Fitting a helical minibinder to an Rrf2 family regulator

The chemical problem here is how to cover a largely nonpolar protein surface that has hydroxyl groups and charges scattered across it. Burying its leucines, methionines and aromatic rings is generally favorable, but the covering side chains have to fit, and any polar group trapped underneath needs a partner. The target is an Rrf2 family iron-sulfur cluster assembly transcription factor from Atopobiaceae. Every structure and binding effect described here is computed, and none has been measured.

Target sequence: MANMFSTKGMYALRAMADLAVHDGWVSLGDVSERQHISRKYLEQVISLMHKAGYVESLRGKGGGYRLTRKPEDYTLGEILRATEGNLAPAACLSCANESLCPQMESCTTVKVWRDLGKMTSSFLDSKTLADIARQEELPKH

Starting binder, 78 residues: SSSSSSSSAAIRQIDRFIADARNYIRFFKRLLRLGGGDPSIKRLIRALEKALRKLIRLRRRLNSSSDDDDDDDDDDDD

Predicted structure:
């Protein structure tokens, strides 16, 4: 379902952004508390990032996770592909063999969706983790 | 008389696209909050919202047996 696609991706971005703004090794417990993501779900997300080589781990007390690159060296697209696989909206519908009309390629609905998919992918590949990983700017008192 | 399955397939496709568009708009609105109001995210959300409105209009036409022009007549507020 498309719903799972959005939630897991967002949690991956939030977890990676959290690692980007904290020094040293960051425990999953701390990320879980700060981001309000369950430990179990966060472990799934972090496992995908580790498998992709985007984070490294240190076992034991005082250990945790940290980024393997600078925040500006990750695109949002690559992080989302590591969690979601496919960034195109409604990609499964674009390959449907159901014929609505003889001009499926020129159908306004399909064209709109294809164009948005290209725009969405291009946008996510143009943005980096650094662009969304910001410390809270605390207002002056 | 035998065209009802074509209409049903078209309705299912449009309903799928509407659901996906709503989901993507929700996702990028959350990203906008995380990214501090980035104008490029706002532009993408506007494009998705425009596509959603178009899909809803198409969906309404498929369900309606009449072509009602009131929506296209003078809906321009500005």
């Amino acid at each position: 379902m498309a719903n799972m696609f959005s939630t897991k991706g967002m949690y991956a971005l939030r977890a990676m952004a959290d690692l980007a703004v904290h020094d040293g090794w960051v425990s999953l417990g701390d990320v879980s508390e700060r981001q309000h993501i369950s430990r179990k779900y966060l472990e799934q997300v972090i496992s995908l990032m580790h498998k992709a080589g985007y984070v490294e781990s240190l076992r034991g007390k005082g250990g945790g996770y940290r980024l393997t690159r600078k925040p500006e060296d990750y695109t949002l697209g690559e992080i989302l592909r590591a969690t979601e696989g496919n960034l195109a909206p409604a990609a499964c519908l674009s390959c449907a063999n159901e014929s609505l009309c003889p001009q499926m390629e020129s159908c306004t609905t399909v064209k709109v969706w294809r164009d948005l998919g290209k725009m969405t992918s291009s946008f996510l590949d143009s943005k980096t983790l650094a662009d969304i990983a910001r410390q809270e700017e605390l207002p002056k008192h | 008389s035998s065209s009802s399955s074509s209409s049903s397939a078209a309705i299912r496709q449009i309903d799928r696209f509407i659901a996906d568009a709503r989901n993507y708009i929700r996702f990028f609105k959350r990203l906008l909050r995380l990214g501090g109001g980035d104008p490029s995210i706002k532009r993408l959300i506007r494009a998705l919202e425009k596509a959603l409105r178009k899909l809803i209009r198409l969906r309404r036409r498929l369900n309606s047996s009449s072509d009602d022009d009131d929506d296209d007549d003078d809906d321009d507020d500005d």

The binder meets the target with two helices joined by a loop. Each variant is compared with the baseline, meaning the best design so far. Swaps always refer to binder residues.

The first variant, Y24W in the first helix, is predicted to be neutral. The tyrosine rests against target F5 and T120, and tryptophan keeps these while also reaching W113, L116 and G117. There is evidently room for a larger ring, but the wider contact brings no advantage, and the tyrosine stays.

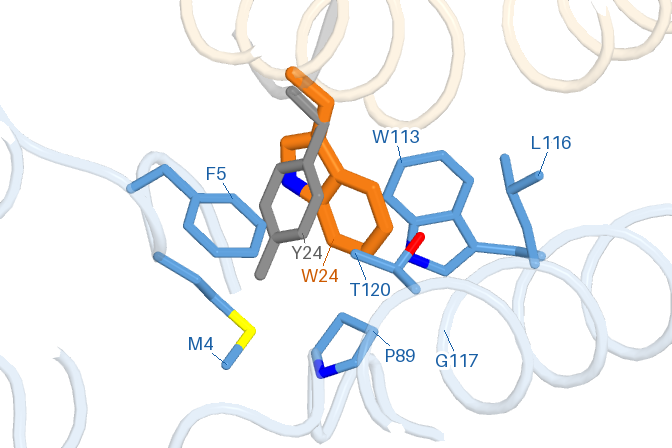
Y24W near target F5, W113, L116 and T120, with the old side chain in gray, the new one in orange and target residues in blue. Throughout, dashed lines are the polar contacts of just the one model drawn; the discussion ignores those that don't recur across predictions.

Q13A, earlier in that helix, also leaves predicted binding about the same. Glutamine only grazes target L93 and V110, and alanine only grazes C92 and S94. Elsewhere, binder F17 picks up target C92 and binder L55 picks up W113. Position 13 seems too peripheral to matter much, and the swap is dropped.

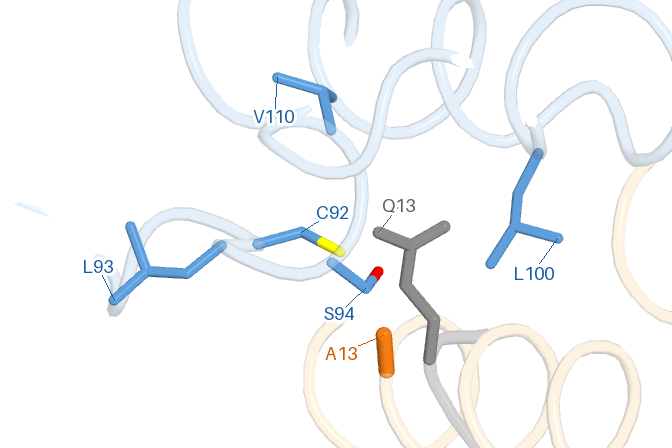
Q13A with target C92, L93, S94 and V110.

With D38G in the connecting loop, predicted binding is weaker. Aspartate forms a salt bridge with target K127, whereas glycine makes no lasting contact. Losing the charge pair is the likely cost, although glycine may also loosen the loop. D38 stays.

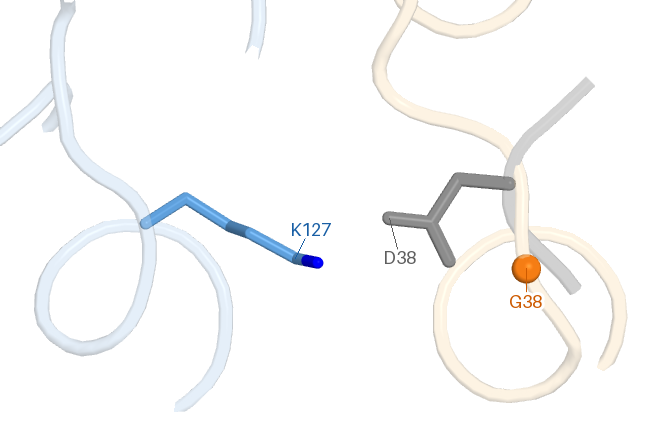
D38G beside target K127.

D20Q in the first helix is predicted to be beneficial and becomes the baseline. Both side chains lie against target W113, so the contacts alone do not explain the gain. Plausibly, a neutral amide is easier than a carboxylate to shield from water beside an indole ring, and glutamine also suits a helix better.

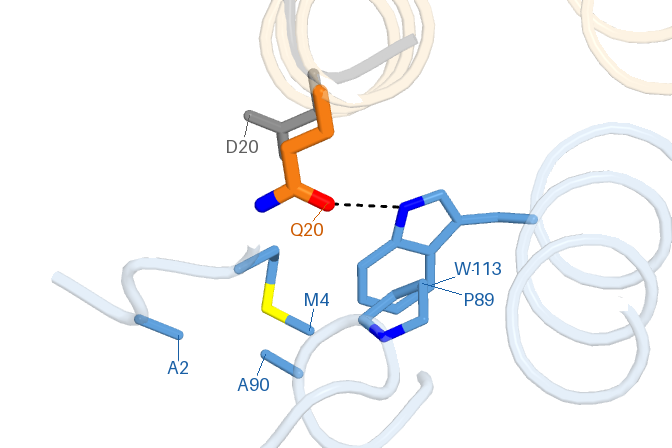
D20Q with target W113, M4 and P89.

For F28L, also in the first helix, predicted binding is much weaker. Phenylalanine sits among target F5, T120, F123 and L124, and leucine holds none of them steadily. Binder I14 and F17 also lose target T109, and binder Y24 loses L116, although binder L44 gains T120. Leucine is hydrophobic too, so the trouble is probably its reach or shape, with effects that spread along the helix. The swap is rejected.

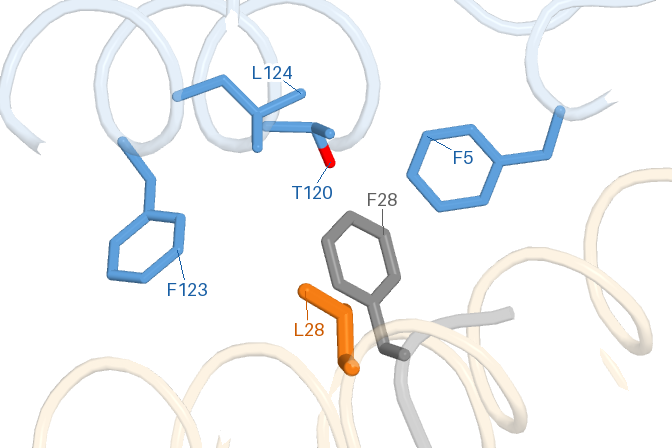
F28L among target F5, T120, F123 and L124.

A47H, in the second helix, is predicted to be neutral. Alanine and histidine both touch target M119, and the ring finds no additional partner. The position appears to have spare room, perhaps toward solvent. The baseline keeps alanine.

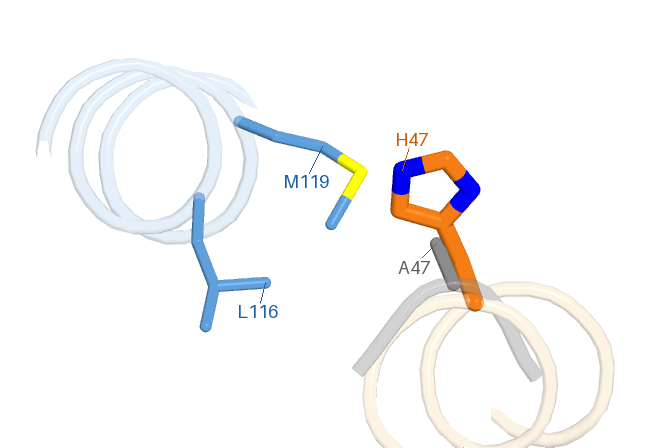
A47H near target L116 and M119.

Near the start of the same helix, I41M makes no real difference to predicted binding. Methionine takes over isoleucine's contact with target F123, and binder L44 gains T120. Either nonpolar chain seems adequate against that ring, so I41 remains.

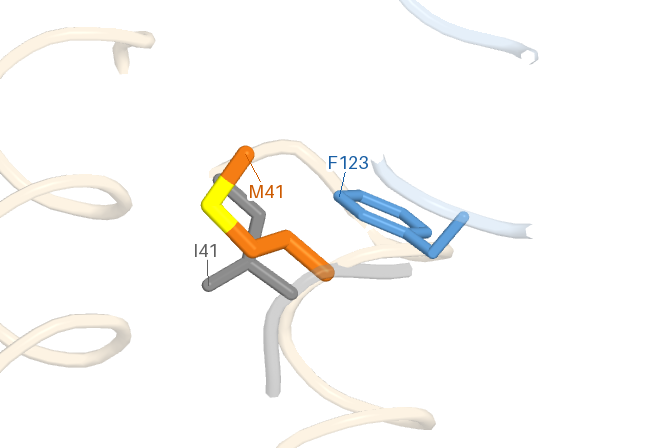
I41M against target F123.

The charge reversal R30E in the first helix comes out neutral in the prediction. Both residues lean on target M10, probably through their hydrocarbon stems, while binder L58 loses target T109. With target R14 nearby, an acid might look attractive, but no salt bridge appears. The swap is not kept.

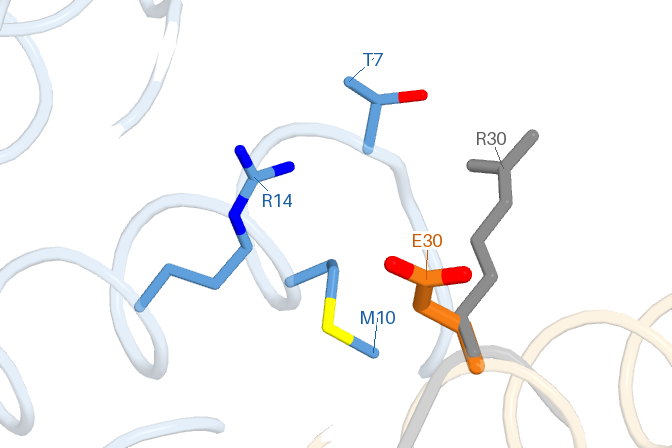
R30E with target T7, M10 and R14.

F28M is predicted to be neutral as well. Methionine retains target F5 and L124 but gives up T120 and F123. Binder Q20 and N23 gain target M4, and binder L58 loses T109. An aromatic ring is therefore not essential here. A long, flexible chain may adapt where the shorter, forked leucine cannot, and the new M4 contacts may compensate. F28 stays.

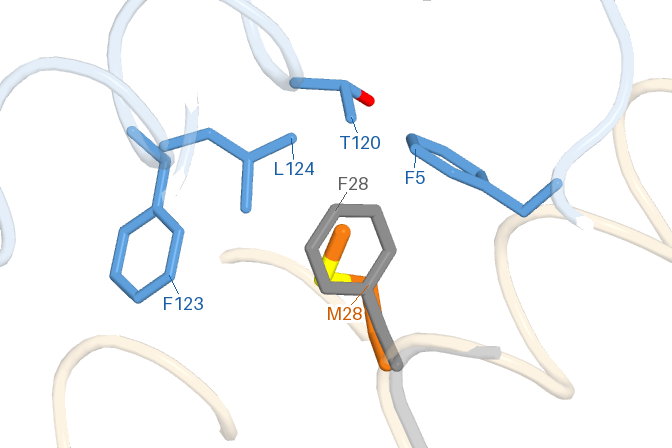
F28M among target F5, T120, F123 and L124.

L48I in the second helix gives stronger predicted binding and joins D20Q in the baseline. Leucine and isoleucine both contact target L116 and T120. With the same size and the same partners, the gain has no obvious source, though branching closer to the backbone may give a snugger fit.

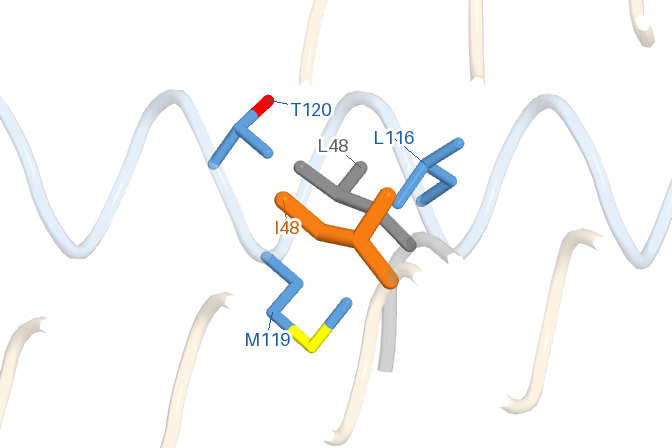
L48I with target L116, M119 and T120.

Next door, A47I is predicted to be deleterious. Isoleucine still touches target M119, but binder I48 loses T120 and binder L58 loses T108, while binder L55 gains T109. Since histidine is tolerated here, bulk alone is an unlikely cause. Branching right beside the backbone may shift how the helix sits. Alanine is retained.

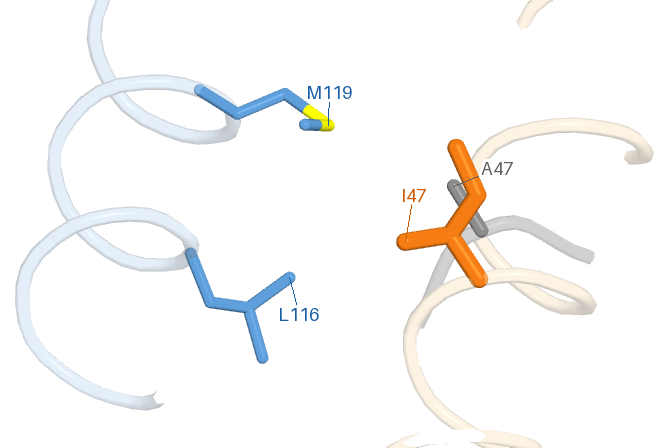
A47I near target L116 and M119.

F28L, tried on the baseline that now includes I48, again gives weaker predicted binding. Leucine keeps target F5 but loses T120 and L124. Binder F27 gains target G9 and L13, while binder I48 loses T120. The penalty is smaller than before, but leucine seems to fit this pocket poorly in both backgrounds, and F28 remains.

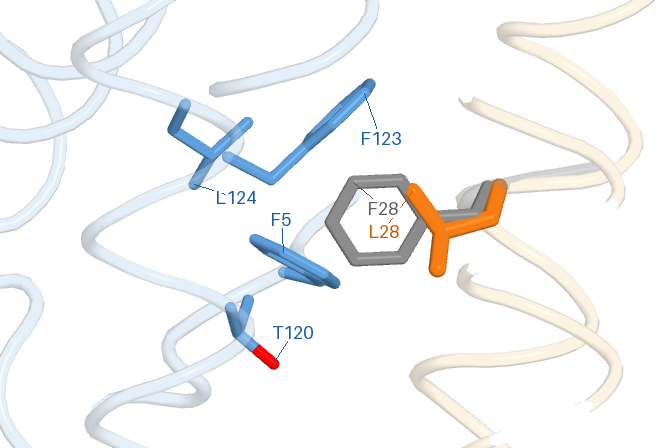
F28L beside target F5, T120, F123 and L124.

The paired swaps F17D and Q20L in the first helix are predicted to be deleterious. F17 covers target T109, V110 and W113, whereas aspartate merely brushes T109. Leucine at 20 keeps W113 and adds target N3 and M4, and binder N23 gains M4 too. Binder I14 loses target T109, binder Y24 loses L116, and binder S40 loses its hydrogen bond to K127. Putting a charge where a ring covered nonpolar surface is the likelier culprit, but neither swap is tested alone. Both are dropped.

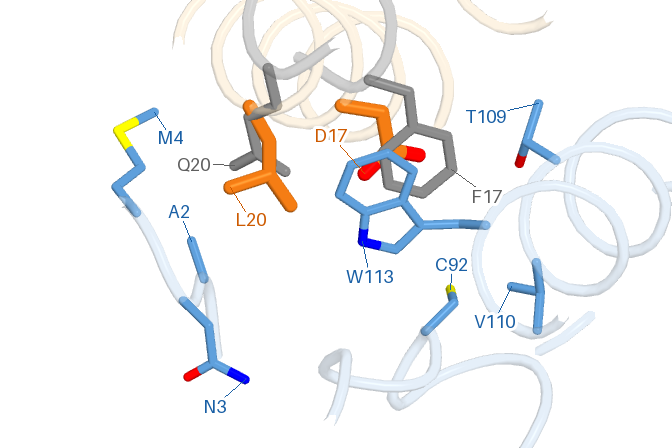
F17D and Q20L with target N3, M4, T109, V110 and W113.

Y24M and L44H, one in each helix, together give stronger predicted binding, and both enter the baseline. Methionine keeps the tyrosine's contacts with target F5, W113, L116 and T120, giving up M4. Histidine keeps the leucine's contacts with target M119, T120 and F123 and adds a hydrogen bond to T120. Binder F27 gains target G9 and L13, while binder I48 loses T120. Giving a hydroxyl a partner amid nonpolar surroundings could explain the gain, but so could methionine's flexibility, and the credit cannot be divided.

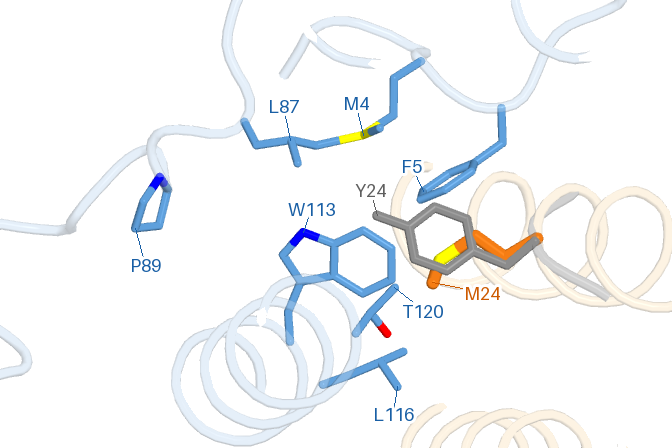
Y24M with target M4, F5, W113, L116 and T120.

F27W in the first helix leaves predicted binding essentially unchanged. Phenylalanine contacts target F5, G9, M10, L13 and L80. Tryptophan trades G9 for S6 and makes a hydrogen bond to the S6 backbone. That bond may only repay the cost of taking the polar groups out of water, and F27 is kept.

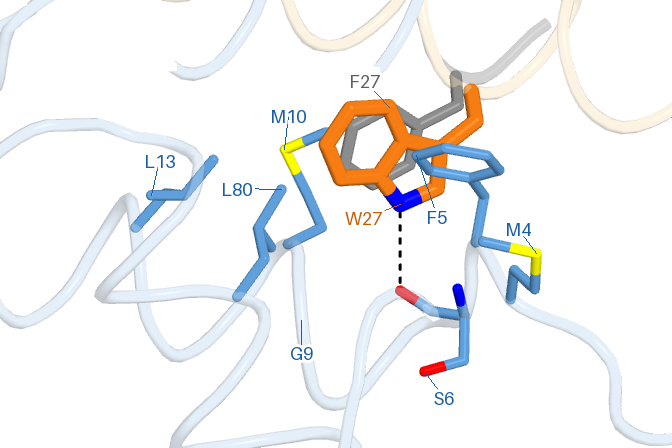
F27W with target F5, S6, G9, M10, L13 and L80.

A51S in the second helix is predicted to be neutral. Serine touches target L116 just as alanine does, and binder L31 gains target I132. The small hydroxyl appears to be tolerated without finding a hydrogen bond partner on the target. The baseline does not change.

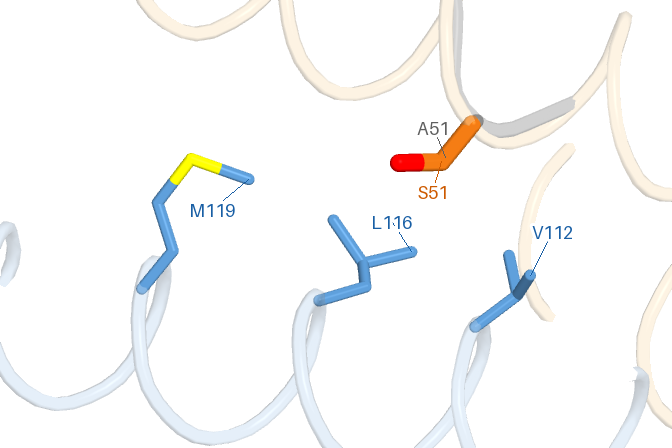
A51S near target V112, L116 and M119.

The best design overall carries D20Q, Y24M, L44H and L48I. Its predicted binding is much stronger than that of the starting design, and its interface is modelled with confidence.

Final binder: SSSSSSSSAAIRQIDRFIAQARNMIRFFKRLLRLGGGDPSIKRHIRAIEKALRKLIRLRRRLNSSSDDDDDDDDDDDD

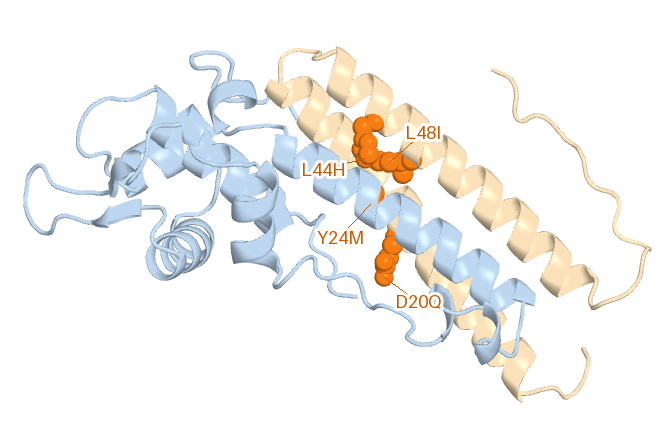
The final complex, with the target in pale blue, the binder in pale orange and the side chains that differ from the start as orange spheres.

For this target, the predictions favor a nonpolar core with a few well-placed polar groups. On the binder's first helix, F17 covers target T109, V110 and W113, with glutamine preferred over aspartate at 20 beside W113. Binder M24 spans target F5, W113, L116 and T120, and either phenylalanine or tryptophan at 27 covers M10, L13 and L80. Position 28 needs phenylalanine or methionine to reach across from target F5 to L124.

In the loop, the predictions favor keeping the acid at 38 for target K127. On the second helix, they favor isoleucine at 48 against target L116, isoleucine or methionine at 41 against F123, and histidine at 44 bonded to T120, this last supported only in combination with M24. Binder positions 13, 30 and 51 tolerate the alternatives tried. The things to avoid are leucine at 28, glycine at 38, isoleucine at 47 and the pairing of D17 with L20. Extra contacts alone do not reliably strengthen predicted binding.